User: The target is an HTH hxlR-type domain-containing protein from Bacteroidota.

Target sequence: MEHYQKELQAIQDALHIVSGRWKMPIIALLCNGEFRYSELEKGLPKITPRMLSKELRDLEQNELVIRKVHQTLPVKVTYELADYGYTLVPLIIELTNWGLAHREKIMNEKHKTAQP

Starting minibinder: ESAAERFVREARRILEELRASSSGGSRESRRRARKALVDAFIKSHNELDDDEEDYVRFNGTVGLLFFRILPEIQ

Folding the sequences together gives this model.
């Protein structure tokens, strides 16, 4: 009984990472390098500051984003994509492969759309 | 044209341009392509209506496709 609760939580955690309005676009921006908070905010004009702060904290807690404090004058804080985030890529590839095969099966035969 | 269809069209254009470039394997060309792909995704996301179901569907499809394509540029 307890291990099913653990599996449910694990599934919920994984789906949480790919769900919601803002995590994917924040991660996408960070694919271009490290950015300050204001630069992320400018890239996503519809996000509120409260929501951006919440999402960044959540992404940091999930080790998908790294928050850095630079010892510059003045002090600069930046966010960047963590290497751990790339461990999701094989899962996405497998989902895509399954979807392609499934679509081909459901469309009856792939030849019907390619024939004159 | 939907936001998803626009992203696919732009992504194809970006990849075709990268492959056609004589320096298509260079770090600089790949960086420019990555930036263009990110910009295309963000533009399409920013054009969505405020309906949560639109965002969830977009991120669960186009967002996954974005991350599927990204390794081909890097």
């Amino acid at each position: 009984m307890e291990h099913y609760q653990k599996e449910l939580q694990a599934i919920q955690d994984a789906l949480h990472i790919v769900s919601g309005r803002w995590k994917m676009p924040i991660i996408a921006l960070l694919c271009n390098g490290e950015f300050r908070y204001s630069e992320l905010e400018k890239g996503l004009p519809k996000i509120t500051p409260r929501m951006l702060s919440k999402e960044l904290r959540d992404l940091e807690q999930n080790e998908l984003v790294i928050r850095k404090v630079h010892q510059t004058l003045p002090v600069k804080v930046t966010y960047e994509l963590a290497d751990y985030g790339y461990t999701l890529v094989p899962l996405i590839i497998e989902l895509t492969n399954w979807g392609l095969a499934h679509r081909e099966k459901i469309m009856n035969e792939k030849h019907k759309t390619a024939q004159p | 044209e939907s936001a998803a269809e626009r992203f696919v069209r732009e992504a194809r254009r970006i990849l075709e341009e990268l492959r056609a470039s004589s320096s298509g394997g260079s770090r600089e060309s790949r960086r420019r392509a990555r930036k263009a792909l990110v910009d295309a995704f963000i533009k399409s996301h920013n054009e969505l209506d405020d309906d949560e179901e639109d965002y969830v569907r977009f991120n669960g499809t186009v967002g996954l496709l974005f991350f599927r394509i990204l390794p081909e540029i890097q």

Expert: Every structure and binding effect here is a computed estimate, plausible but not measured.

User: With the starting binder as the template, what do R34Y and L48W do?

Expert: Computed binding goes down sharply. In the template, binder Arg34 hydrogen-bonds to the backbone of target Cys31, and the backbone of binder Leu48, in a loop, bonds to target Lys46. The mutant cannot be placed reliably, so the damage cannot be traced to either swap.

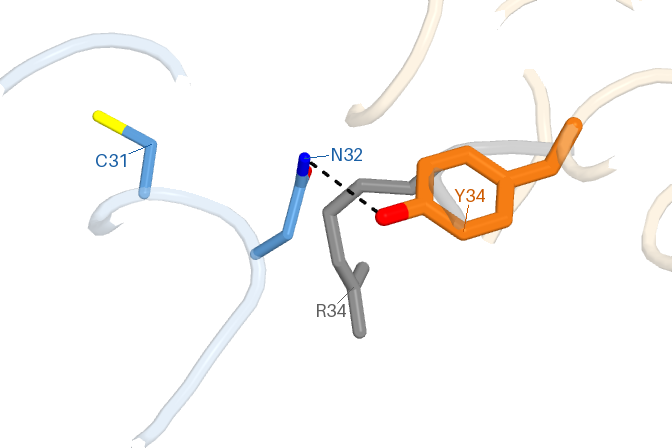
R34Y near target Cys31 and Asn32, with the old side chain gray, the new one orange and target residues blue. Only one of the repeated predictions is pictured each time, with dashes for its possible hydrogen bonds; the text follows the consensus of the predictions, so the two can differ.

User: What about G63Q, L64F and R68T in helix 3?

Expert: These swaps are expected to hurt. Binder Gly63 originally grazes target Met24, Leu64 rests on target Met24 and Ile92, and Arg68 lies against target Ile93. Larger residues at 63 and 64 might crowd this hydrophobic surface, but there is no dependable pose to check.

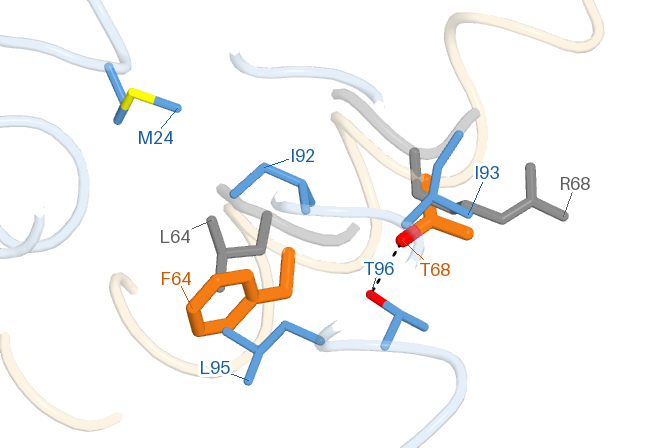
L64F and R68T beside target Met24, Ile92 and Ile93.

User: And F66V with F67I?

Expert: The modelled interaction gets weaker. In helix 3, binder Phe66 covers target Ala28 and Cys31, whereas valine finds no lasting contact. Binder Ile67 keeps target Met24 but trades Ile27 for Ile92. The shorter, branched side chains probably fill this patch less well than the rings.

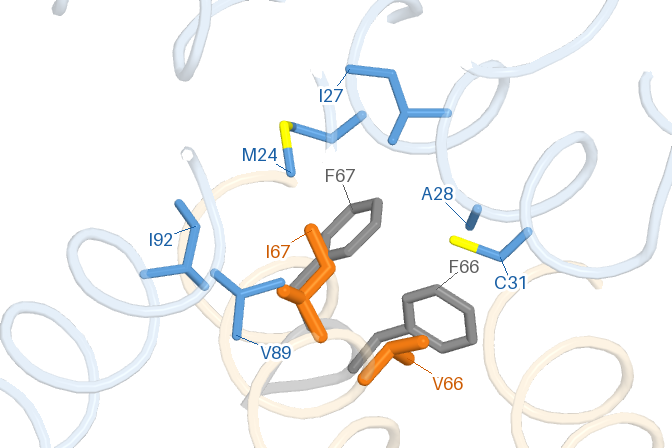
F66V and F67I among target Met24, Ile27, Ala28, Cys31 and Ile92.

User: How do F67E and L70Q fare?

Expert: They are computed to be unfavorable. Binder Phe67 normally meets target Met24 and Ile27, and Leu70 meets target Cys31. Charged or polar groups would presumably give up water here for little return, though the mutant's placement is uncertain.

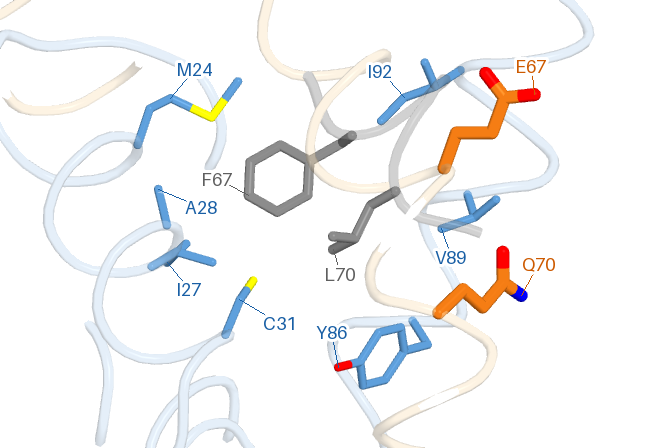
F67E and L70Q overlaid on the template's pose, near target Met24, Ile27 and Cys31.

User: What happens with L48I and F66L?

Expert: This mutant is expected to be a weaker binder. Its Ile48 loses the backbone hydrogen bond to target Lys46, and its Leu66 only brushes target Ala28, leaving Cys31. Binder Arg34 also loses its bond to that cysteine. Staying hydrophobic is apparently not enough to preserve the fit.

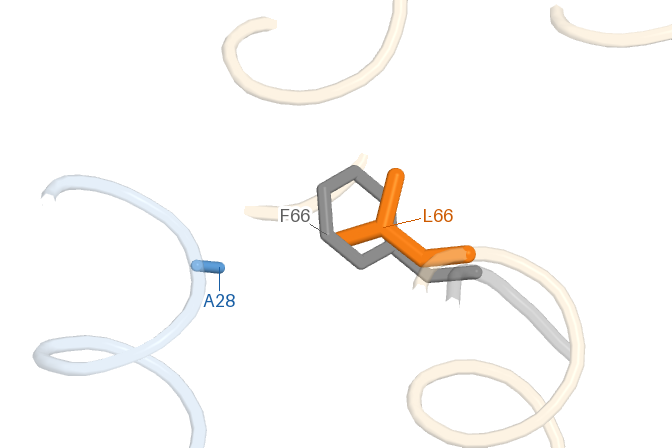
F66L beside target Ala28, with the old binder overlaid on the new pose.

User: What about H45F and L64M?

Expert: Computed binding goes up, and this mutant becomes the template. In helix 2, binder Phe45 gives up histidine's hydrogen bond to the target Arg21 backbone, but keeps target Trp22 and Pro25 and also presses against Arg21 and Leu44. That largely nonpolar site plausibly suits a more hydrophobic ring. Binder Met64 reaches target Val18 and Leu95 instead of Met24 and Ile92. Either swap could drive the gain, which comes despite some lost contact at binder Val38, Ile42 and Asn46.

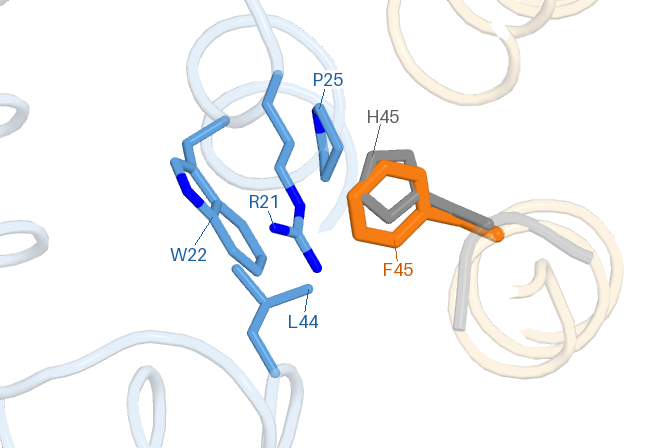
H45F among target Arg21, Trp22, Pro25 and Leu44.

User: And F45I with F67I?

Expert: The modelled interaction gets much weaker, with no trustworthy pose. The swaps remove binder Phe45 from the site around target Trp22, and binder Phe67 from target Met24, Ile27 and Ile92. Since isoleucine is also hydrophobic, ring size and shape probably matter.

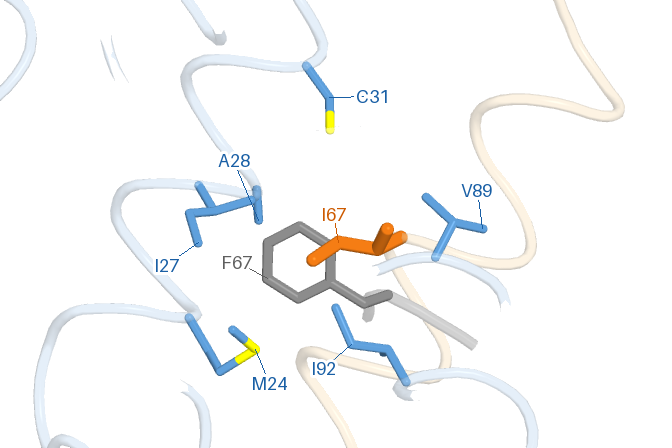
F67I near target Met24, Ile27 and Ile92.

User: What do K35H and R68F do?

Expert: Computed binding is essentially unchanged, so the template stays. In helix 2, binder His35 touches target Asn32 as lysine does. Binder Phe68 retains target Ile93 and adds Thr96, with no evident net benefit.

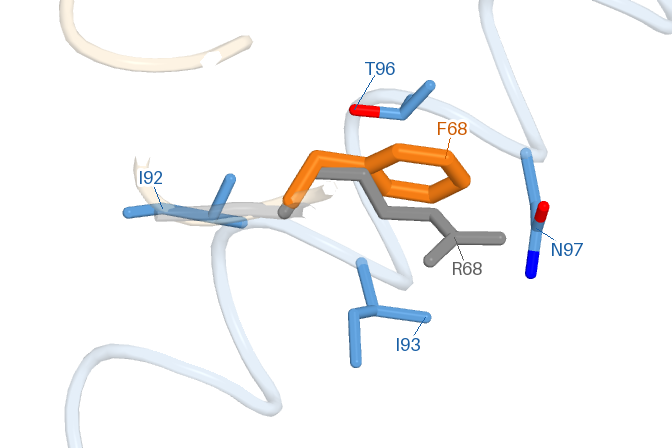
R68F beside target Ile93 and Thr96.

User: How about V38R and L48F?

Expert: They are expected to hurt badly. Binder Val38, in helix 2, sits against target Ala28 and Asn32, where a long, charged arginine may not fit. Replacing binder Leu48 could also disturb its backbone bond to target Lys46. Both ideas are tentative because the mutant has no convincing placement.

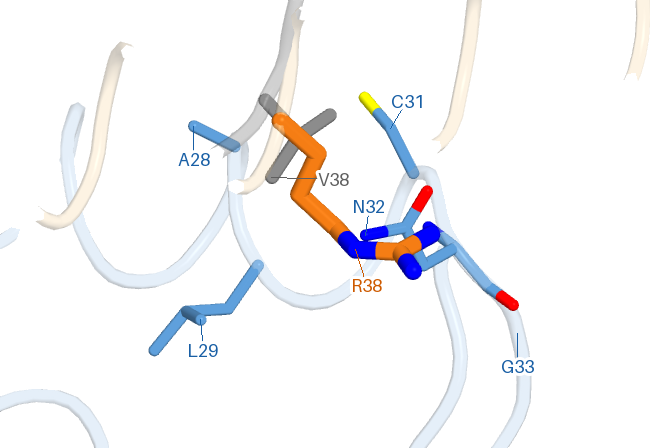
V38R overlaid on the template's pose, near target Ala28, Leu29 and Asn32.

User: And D50Q with R68W?

Expert: Computed binding drops steeply. Binder Asp50, in the loop, forms salt bridges with target Arg21 and Lys46, while neutral glutamine holds neither. Binder Trp68 touches target Ile93 and Thr96, as phenylalanine does there, and binder Met64 gains target Ile92. The lost charge is the likelier cause, although tryptophan's bulk may contribute.

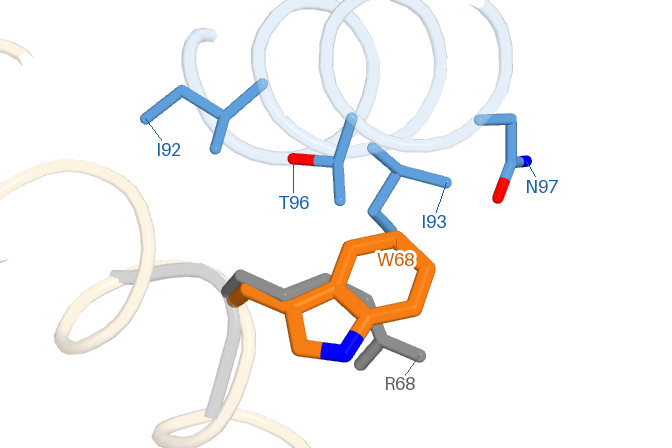
R68W beside target Ile93 and Thr96.

User: What comes of N46W and R68E?

Expert: The pair is computed to be strongly unfavorable. Tryptophan replaces binder Asn46, which hydrogen-bonds from helix 2 to the backbone of target Gly43, and glutamate reverses the binder's charge beside target Ile93. Either could be costly, but the new contacts cannot be assigned with confidence.

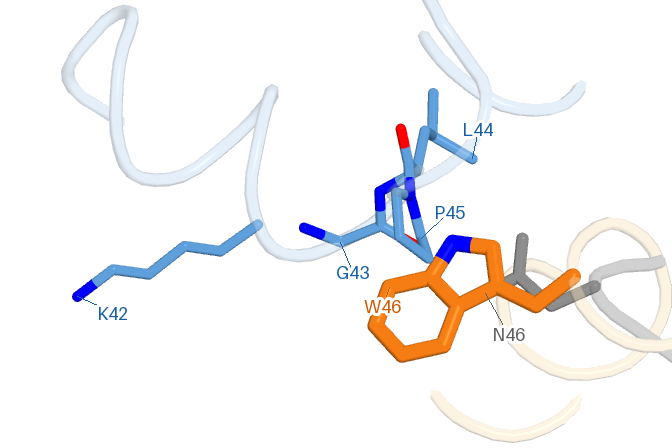
N46W overlaid on the template's pose, near target Gly43 and Pro45.

User: What about Y55A and V56T in helix 3?

Expert: These swaps are expected to help, and both enter the template. Binder Ala55 still touches target Arg21, though tyrosine's hydrogen bonds to target Arg21 and Lys46 disappear. Binder Thr56 settles against target Gly20, where valine has no consistent contact. Less bulk may let the helix sit more comfortably against this target loop, but neither swap is tested alone.

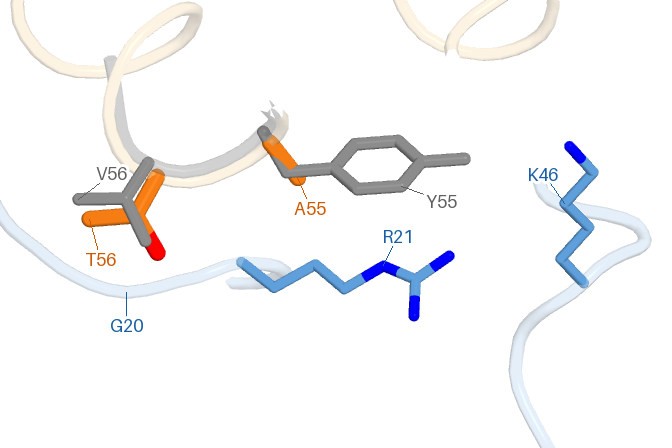
Y55A and V56T near target Gly20, Arg21 and Lys46.

User: And D49P, E52D and Q74N?

Expert: The modelled interaction gets stronger, making this mutant the template. In helix 3, binder Asp52 keeps glutamate's salt bridge to target Arg21 but not its packing. Binder Pro49 skims target Arg21 and Lys46, where aspartate skims only the lysine, and binder position 74 has no stable partner either way. The contacts do not explain the gain; proline might stiffen the loop.

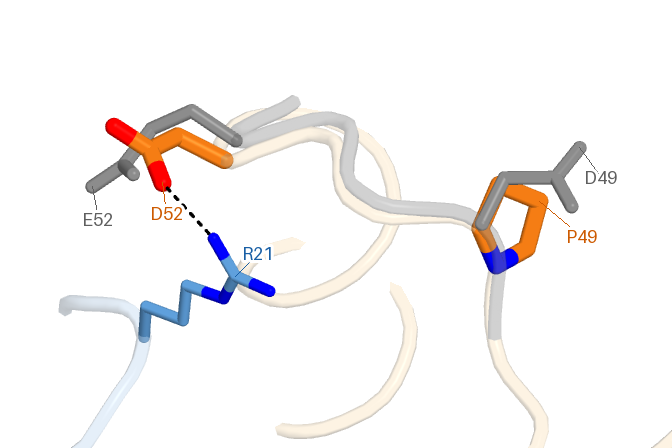
E52D and D49P near target Arg21.

User: How do A55Y, F66Y and R68Y fare?

Expert: This mutant is expected to be a far weaker binder. Its Tyr55 still meets target Arg21, but its Thr56 leaves target Gly20, consistent with crowding. Binder Tyr66 keeps target Ala28 and loses Cys31, perhaps because the hydroxyl fits poorly. Binder Tyr68 retains target Ile93 and Thr96 and adds a hydrogen bond to Asn97, which does not rescue the combination.

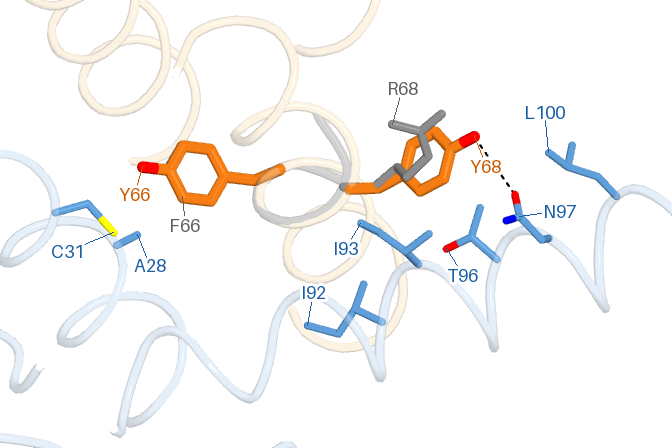
R68Y and F66Y with target Ala28, Cys31, Ile93, Thr96 and Asn97.

User: What about D39L, L48V and F66S?

Expert: Computed binding goes far down, and the pose is unresolved. Binder Asp39, in helix 2, hardly reaches target Asn32 in the template. Likelier culprits are serine replacing the ring over target Ala28 and Cys31, or valine disturbing the loop's bond to target Lys46.

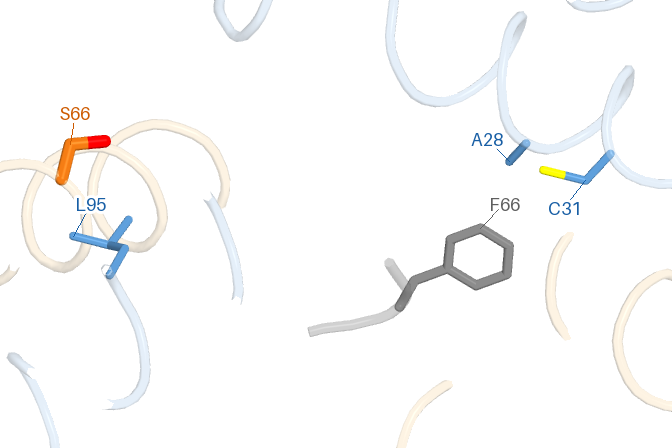
F66S overlaid on the template's pose, near target Ala28 and Cys31.

User: And D52W, A55T and T56H?

Expert: Together they are computed to be unfavorable. Binder Trp52 loses the salt bridge to target Arg21 and finds no regular partner. Binder Thr55 and His56 keep target Arg21 and Gly20, respectively, while binder Met64 gains target Ile92 and Phe67 gains target Cys31. The lost charge pairing or added bulk may outweigh that extra packing.

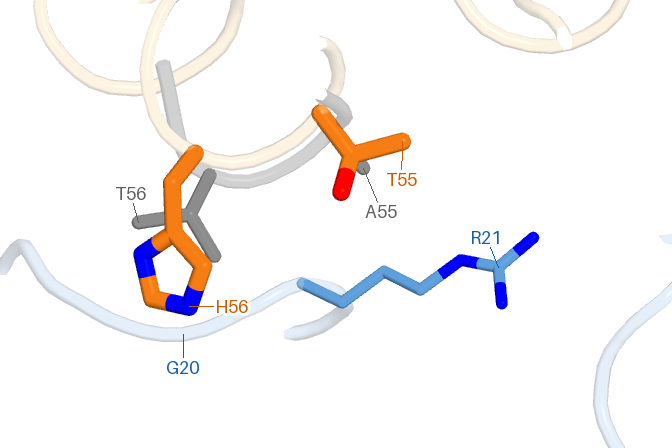
T56H and A55T beside target Gly20 and Arg21.

User: What do L48A, D50N and D52L do?

Expert: The modelled interaction weakens greatly. Binder Asn50 and Leu52 remain near target Arg21, but neither can form the salt bridge that aspartate makes. Binder Ala48 loses the backbone bond to target Lys46, and Thr56 leaves target Gly20, although Met64 picks up target Ile92. This again suggests that the basic patch needs acidic partners.

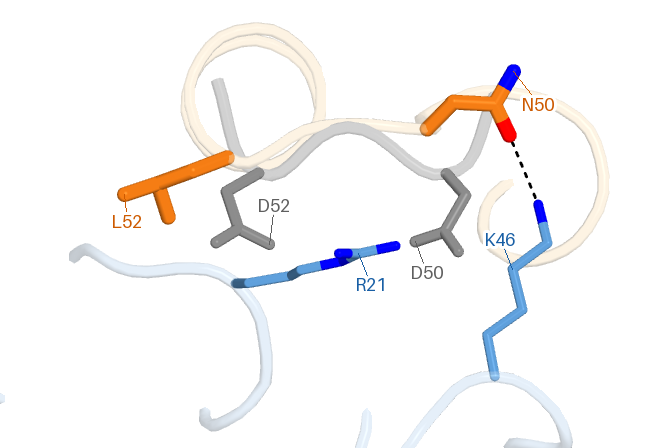
D50N and D52L near target Arg21 and Lys46.

User: Which design is best overall?

Expert: The template carrying H45F, D49P, E52D, Y55A, V56T, L64M and Q74N is expected to be a much stronger binder than the start, and its interface is predicted with confidence.

Its sequence: ESAAERFVREARRILEELRASSSGGSRESRRRARKALVDAFIKSFNELPDDDEDATRFNGTVGMLFFRILPEIN

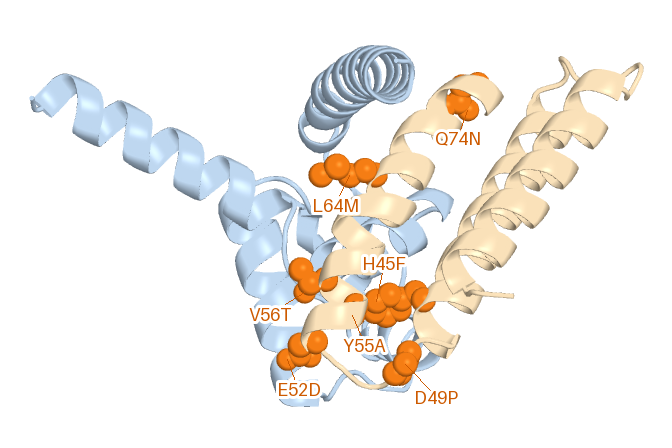
The final complex, with the target pale blue, the binder pale orange and side chains that differ from the start as orange spheres.

User: What does this target want from a binder?

Expert: The predictions favor a hydrophobic face with an acidic edge, though swaps made in groups leave individual roles inferred. On helix 2, that means phenylalanine at binder position 45 against target Trp22, Pro25 and Leu44, with binder Val38, Phe41 and Ile42 covering target Pro25, Ala28 and Leu29. On helix 3, binder Phe66, Phe67 and Leu70 cover target Met24, Ile27, Ala28, Cys31 and Ile92, while the flexible binder Met64 reaches target Val18 and Leu95.

At the edge, they favor binder Asp50 and Asp52 paired with target Arg21, and compact residues at binder positions 55 and 56. Hydrogen bonds run from binder Asn46 and Asn59 to the target backbone, and from the binder Leu48 backbone to target Lys46.

The predictions argue against shrinking the binder's rings at 45, 66 and 67 or making them polar, neutralizing its acids at 50 and 52, replacing Leu48, and adding bulk at 38, 46 or 55. Aromatic residues at binder position 68 make contacts, but no mutant carrying one improves computed binding.